# Nanobody design review: a DUF2268 putative protease

A tryptophan, the last residue of the target sequence, offered its broad ring at a site built from helices and loops. The target was a DUF2268 domain-containing putative Zn-dependent protease from Pseudomonadota, possibly one domain of it, and the binder was a nanobody. All structures and binding outcomes here were computed, not measured.

Target sequence: MHEVHHCLRMAGPGYGWTLGEALVSEGLAGQFVAHLLGSAAEPWERAFSLEALQTAPVPMGELEARYYDHSAWFFGTGDKPRWLGYALGYQMVGRWLASVGEPGVEAWLNVSAQEVMAAGLKEGLLSW

Starting nanobody: EVQLVESGGGLVQAGGSLGLSCSASGLTFSNDHNGWYRQAPGKQREFVARIAFGTVTDYADTVKGRFTISRDNAKNTVYLQMNSLKPEDTAVYYCSSKYFSGPEYWGQGTLVTVSS

Modelled complex:
Amino acid sequence: MHEVHHCLRMAGPGYGWTLGEALVSEGLAGQFVAHLLGSAAEPWERAFSLEALQTAPVPMGELEARYYDHSAWFFGTGDKPRWLGYALGYQMVGRWLASVGEPGVEAWLNVSAQEVMAAGLKEGLLSW
Amino acid sequence: EVQLVESGGGLVQAGGSLGLSCSASGLTFSNDHNGWYRQAPGKQREFVARIAFGTVTDYADTVKGRFTISRDNAKNTVYLQMNSLKPEDTAVYYCSSKYFSGPEYWGQGTLVTVSS
Repeated sequence: MHEVHHCLRMAGPGYGWTLGEALVSEGLAGQFVAHLLGSAAEPWERAFSLEALQTAPVPMGELEARYYDHSAWFFGTGDKPRWLGYALGYQMVGRWLASVGEPGVEAWLNVSAQEVMAAGLKEGLLSW
Repeated sequence: EVQLVESGGGLVQAGGSLGLSCSASGLTFSNDHNGWYRQAPGKQREFVARIAFGTVTDYADTVKGRFTISRDNAKNTVYLQMNSLKPEDTAVYYCSSKYFSGPEYWGQGTLVTVSS
């Protein structure tokens, strides 16, 4: 189901090129599965609570990187906690969902990474 | 090639209002965040307001509730509405734009004078 969302989104905005776009793509895939199936978040999506992420917000400028250490962000090699990217993306999309209510299928497939990141910034998951 | 041009500065009495604008050429706002900064004579430049994604705003405590930043993407213009002006708001106001992965750009500034 996670991969089904990725495939459908490839017909629209795609996975993206920046760290922020990757975080959002993974977060949308995870939240889409949770809402479609009514399932609990996966261990990597719930690795950090919303409140924990809000204590150490990620600088917004880092999300613009086209060249970033994917292994560090998603698997915890180097200086990042394990699964930070999955958890952050999941929570940013969760804040977007809270702001819009019940999005239709088109919104799930086509929401811009910018709109999701705006929700993340507003809710203290990203910093200026 | 990128230029930011402020306008709307002038002389206004305390308690009055003034609207500043900053037009951009050579870029289209997208992931940019835009800011207004000010510098009074003999002081360091200080943060006033900023906007990201066209929707998320942040303000210095000294102006919160009195100033409003906004952005019109169709006009490629960022605005600062300044209400309840005080003599301590007297400064040269600069707009800024930090473009996607690029340098930060600054305007030349517009003078705002608030008389008592």

Numbering runs sequentially along each chain, without an antibody scheme. Initially, the binder's CDR2 loop supplied most contacts: F53 lay against target M60, Q114, M117, A118 and L121, while binder R50, A52, V56 and D58 gathered around target W128. In CDR1, N31 hydrogen-bonded to target Q114 and H33 touched target M60. From CDR3, F100 rested against target E64. Each variant was compared with the baseline, the best design up to that point.

## 1. Positions 33 and 100

The model said that H to I at position 33 with F to W at position 100 strengthened the interface. I33 kept target M60 and added W128, while the larger ring at 100 kept target E64 and reached M117. Binder A52 lost target M60. Broader nonpolar coverage may explain the gain, though neither mutation was tested alone. Both entered the baseline.

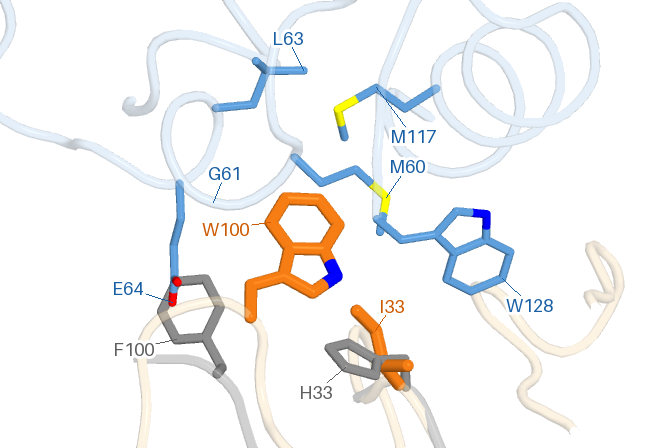
H to I at position 33 and F to W at position 100 near target M60, E64, M117 and W128, with the old binder laid onto the new pose (old side chains gray, new orange, target blue). Throughout, dashed lines are the polar contacts of just the one model drawn; the text counts only contacts that most of the models share.

## 2. Position 56

With V to L at position 56 introduced, predicted affinity fell sharply. Valine had nestled among target A118, L121, K122 and W128, whereas the variant could not be placed reliably. Leucine may be too long for that space. V56 stayed.

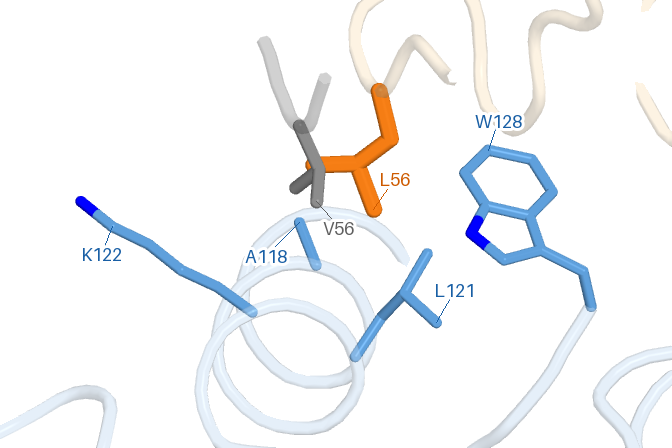
V to L at position 56 among target A118, L121, K122 and W128.

## 3. Positions 31 and 56

Were N to K at position 31 and V to I at position 56 adopted, the model indicated, the target would be held far more weakly. N31 had only grazed target Q114, while V56 was closely surrounded. No dependable pose emerged. Crowding at 56 would fit the leucine result, but the lysine may have contributed. Neither was kept.

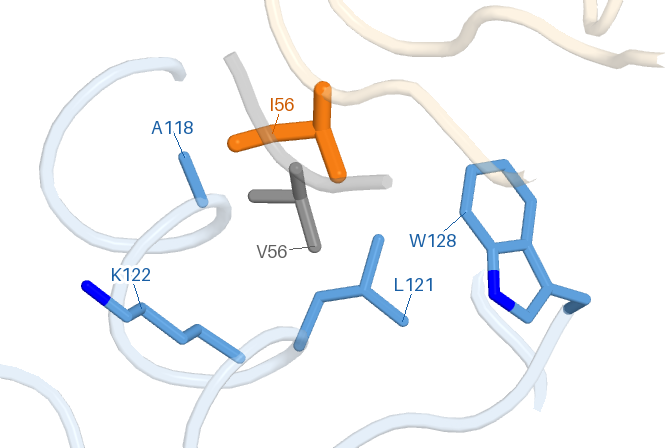
V to I at position 56 beside target A118, L121, K122 and W128.

## 4. Positions 50 and 51

R to H at position 50 with I to V at position 51 made predicted binding much weaker. In CDR2, R50 had lain against target W128, which I51 only brushed. Histidine may lack arginine's reach across that ring, although the variant's placement was too uncertain to tell. The baseline stood.

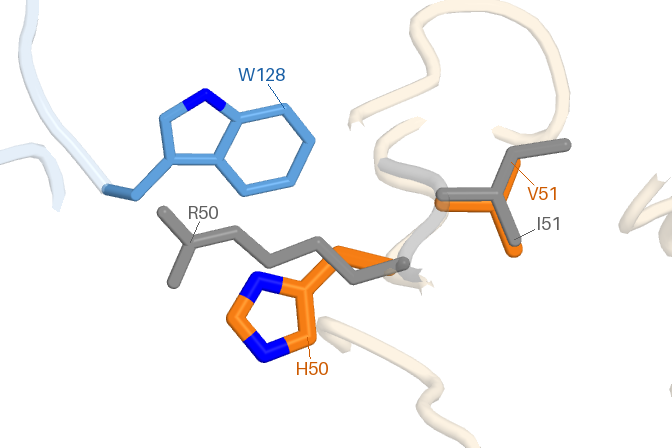
R to H at position 50 and I to V at position 51 beside target W128.

## 5. Positions 53 and 101

According to the model, F to W at position 53 with S to G at position 101 strengthened the interface. W53 retained target M60, Q114, M117 and A118 but released L121. Glycine gave up serine's side-chain hydrogen bond to target E64, kept the backbone one, and added another to target R66.

Elsewhere, binder K98 formed a salt bridge with target E64, and binder W100 gained a hydrogen bond to target T18 and contact with M60. Binder I33 lost target W128. Glycine's flexibility may have let CDR3 settle closer, but the mutations' effects were not separated. Both were carried forward.

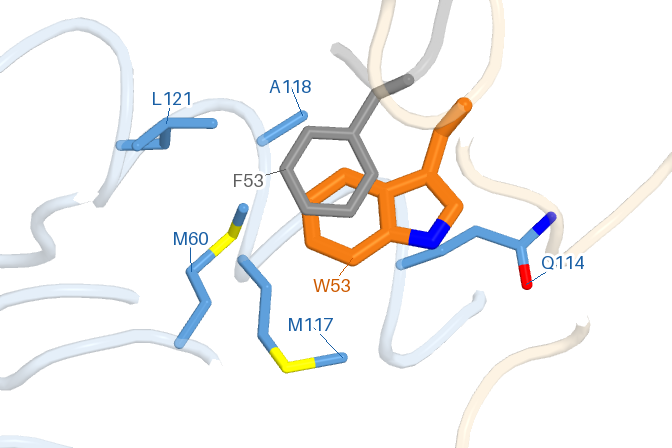
F to W at position 53 against target M60, Q114, M117, A118 and L121.

## 6. Positions 50 and 53

With R to L at position 50 and W to Y at position 53 introduced, computed affinity dropped steeply. No credible pose remained. Leucine may have fallen short of target W128, or tyrosine's hydroxyl may have suited the largely nonpolar patch around target M60 and M117 poorly. Both were discarded.

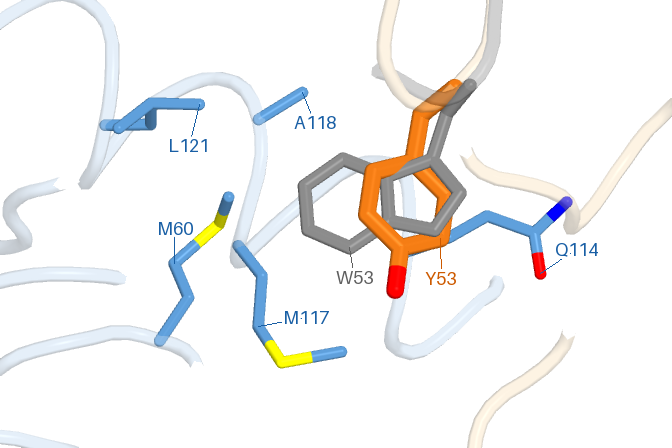
W to Y at position 53, laid onto the earlier pose near target M60, Q114 and M117.

## 7. Position 33

Adopting I to L at position 33 was predicted to loosen the hold on the target. Either side chain touched target M60, but binder W100 stopped packing against target T18. The different branching perhaps nudged CDR3. I33 remained.

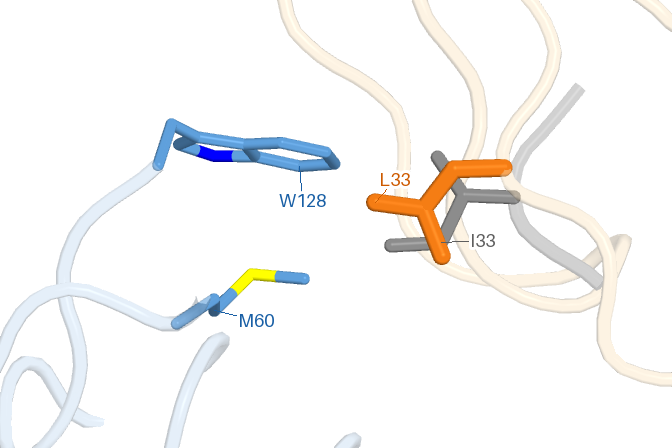
I to L at position 33 near target M60 and W128.

## 8. Position 100

W to L at position 100 made modelled binding far weaker. Tryptophan had spanned target T18, M60, L63, E64 and M117 and hydrogen-bonded to T18. Leucine is smaller and has no side-chain donor, which probably explains why no convincing complex formed. W100 was retained.

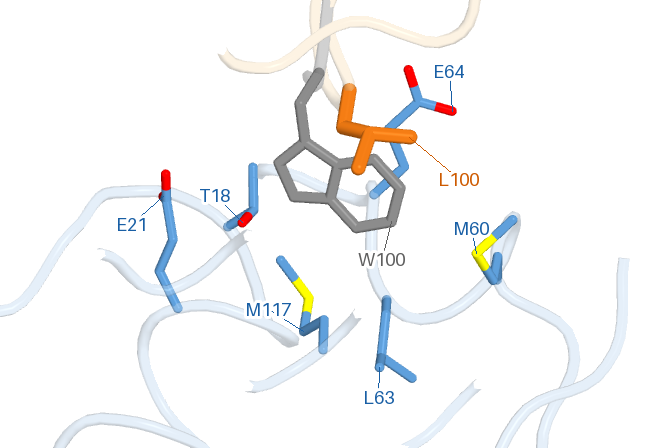
W to L at position 100, laid onto the earlier pose among target T18, M60, L63, E64 and M117.

## 9. Position 102

The model said that G to S at position 102 greatly weakened the interface. Glycine had only skimmed target E64, and serine made no stable contact. Yet binder K98 lost its salt bridge, and W100 its hydrogen bond to target T18. New hydrogen bonds from binder N31 to target E64 and Q114 did not compensate. G102, which was kept, probably supported the loop's shape.

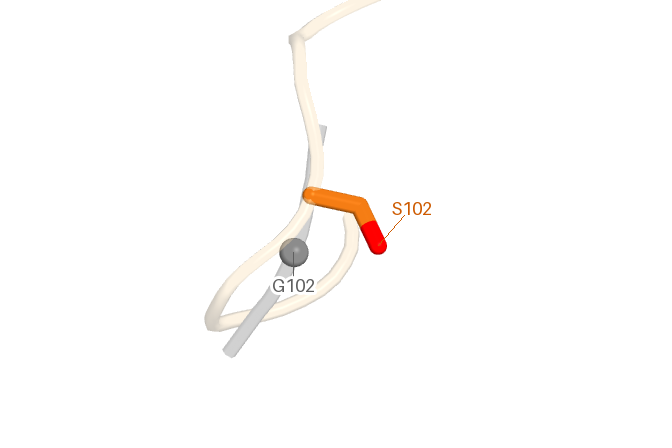
G to S at position 102, with the old binder laid onto the new pose and no target residue close enough to draw.

## 10. Positions 55 and 101

With T to I at position 55 and G to D at position 101 introduced, predicted affinity fell a long way. In CDR2, I55 sat more firmly on target A118 than threonine had. However, D101 lost the backbone bonds to target E64 and R66, and binder K98 and W100 lost their polar links. Aspartate may have strained the loop or been repelled by target E64. Neither mutation advanced.

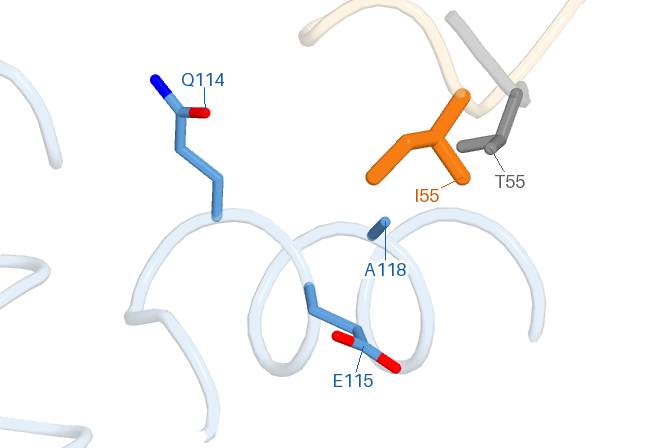
T to I at position 55 near target Q114, E115 and A118.

## 11. Position 101

Were G to F at position 101 adopted, the predicted hold would be far weaker. Glycine had brought its backbone up to target E64 and R66, plausibly leaving no room for a ring. The variant found no reliable pose and was dropped.

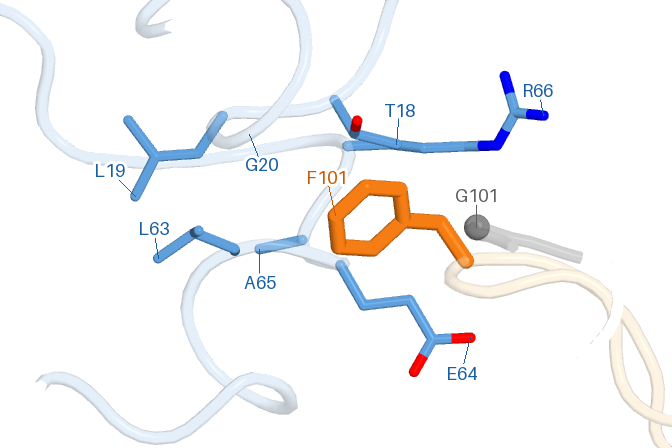
G to F at position 101, laid onto the earlier pose near target T18, E64 and R66.

## 12. Positions 50 and 100

R to M at position 50 with W to K at position 100 made computed binding much weaker. The pair removed arginine's flat charged group beside target W128 and replaced the ring against target M60, L63 and M117 with a charged chain. Either could explain the lack of a trustworthy pose. The baseline was unchanged.

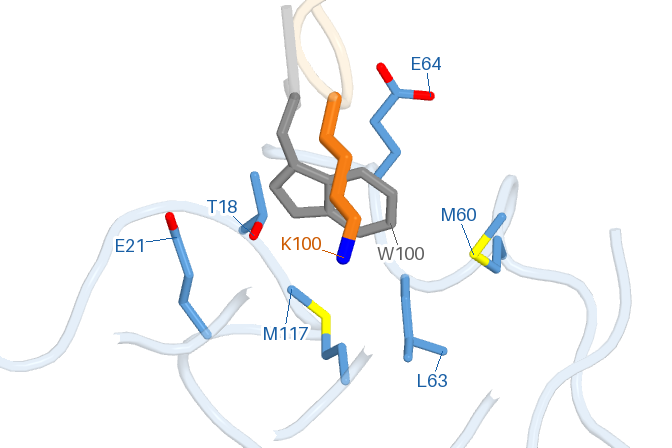
W to K at position 100, laid onto the earlier pose among target T18, M60, L63, E64 and M117.

## 13. Position 58

In the model, D to Y at position 58 severely weakened the interface. This CDR2 aspartate had rested against target W128. Aromatic rings often pair well, but the variant could not be positioned confidently, perhaps because tyrosine was too bulky. D58 stayed.

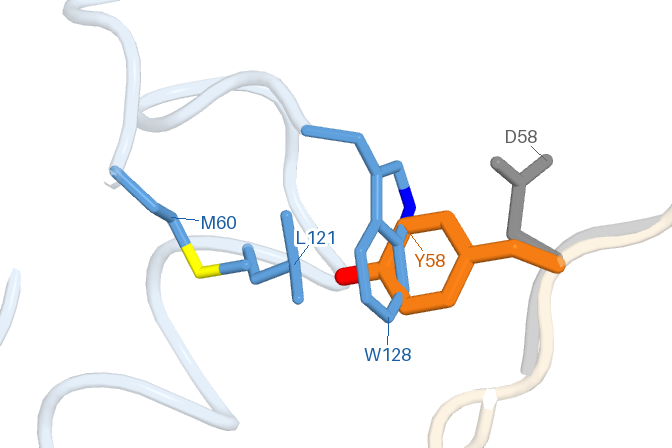
D to Y at position 58, laid onto the earlier pose near target M60, L121 and W128.

## 14. Position 99

With Y to K at position 99 introduced, predicted affinity rose. Both residues merely brushed target E64 from CDR3, so the contacts did not explain the gain. Longer-range attraction between lysine and that glutamate was one possibility. K99 joined the baseline.

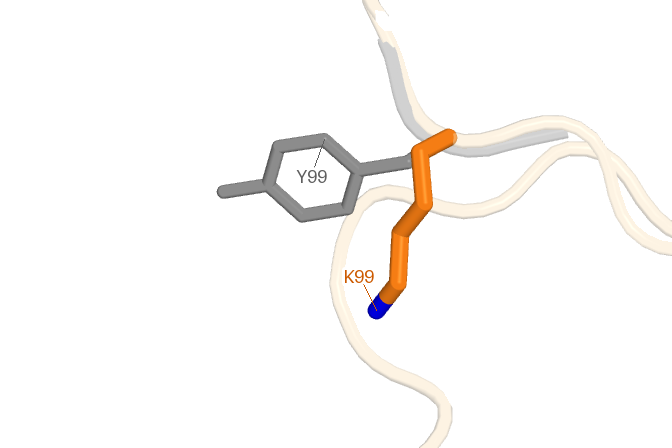
Y to K at position 99, with no target residue close enough to draw.

## 15. Position 100

Adopting W to L at position 100 on this baseline was predicted to loosen the hold greatly. Again, no dependable pose replaced tryptophan's broad packing and its bond to target T18, suggesting that binder K99 could not make up for them. W100 remained.

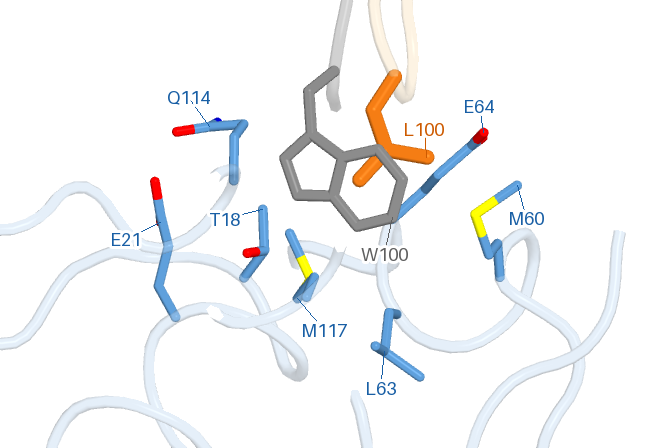
W to L at position 100 among target T18, M60, L63, E64 and M117.

## 16. Positions 31 and 99

N to T at position 31 with K to Y at position 99 made predicted binding far weaker. N31 had leaned on target Q114, and neither new residue held a steady contact. Binder I33 and W100 picked up target W128, while the links to target T18 and the salt bridge to E64 disappeared, suggesting a shifted pose. Both mutations were rejected.

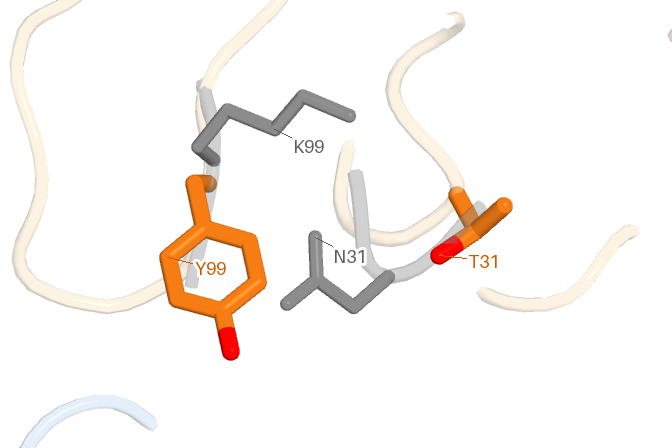
N to T at position 31 and K to Y at position 99, with the old binder laid onto the new pose and no target residue close enough to draw.

## 17. Positions 98 and 101

The model said that K to R at position 98 with G to S at position 101 weakened the interface. Despite keeping the charge, R98 lost the salt bridge and only grazed target W128. S101 bonded to the backbone of target G61 instead of E64 and R66. Binder W100 left target T18 and, like binder W53, gained target L121. The added packing apparently did not repay the lost polar contacts. The baseline stood.

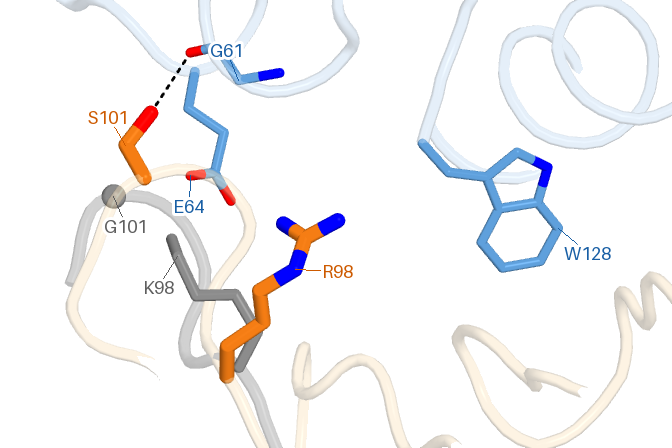
K to R at position 98 and G to S at position 101 near target G61, E64 and W128, with the old binder laid onto the new pose.

## 18. Positions 58 and 101

With D to Y at position 58 and G to T at position 101 introduced, modelled affinity fell heavily. No reliable pose emerged. Tyrosine beside target W128 had already been costly alone, so any harm from threonine near target E64 and R66 could not be separated. Neither was kept.

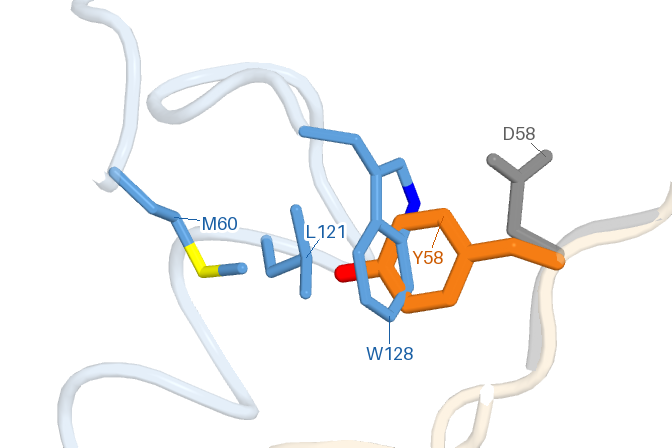
D to Y at position 58, laid onto the earlier pose beside target M60, L121 and W128.

## The final design and what the target wants

Variant 14 was the best overall, carrying I33, W53, K99, W100 and G101. Its predicted binding was far better than the starting design's, with moderate confidence in the modelled interface.

Final nanobody: EVQLVESGGGLVQAGGSLGLSCSASGLTFSNDINGWYRQAPGKQREFVARIAWGTVTDYADTVKGRFTISRDNAKNTVYLQMNSLKPEDTAVYYCSSKKWGGPEYWGQGTLVTVSS

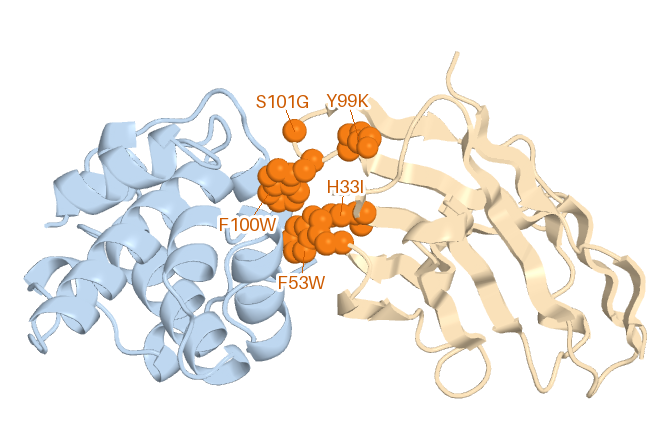
The final complex, with the target pale blue, the binder pale orange and side chains changed from the start as orange spheres.

The predictions favored tryptophans at binder positions 53 and 100 over the nonpolar patch around target M60 and M117, with W100 also bonding to target T18. Around target W128, they favored the binder's long R50 and compact A52, V56 and D58. At target E64 and R66, they favored a CDR3 with K98 for the salt bridge, lysine at 99, and glycines at 101 and 102. Isoleucine was preferred to leucine at 33.

The changes to avoid, by the same predictions, were extra bulk at 56 or 58, a nonaromatic residue at 100, and side chains at 101 or 102. Every replacement of binder R50 or N31 also fared poorly, though always alongside another mutation. New contacts elsewhere never made up for losing CDR3's links to target T18 and E64.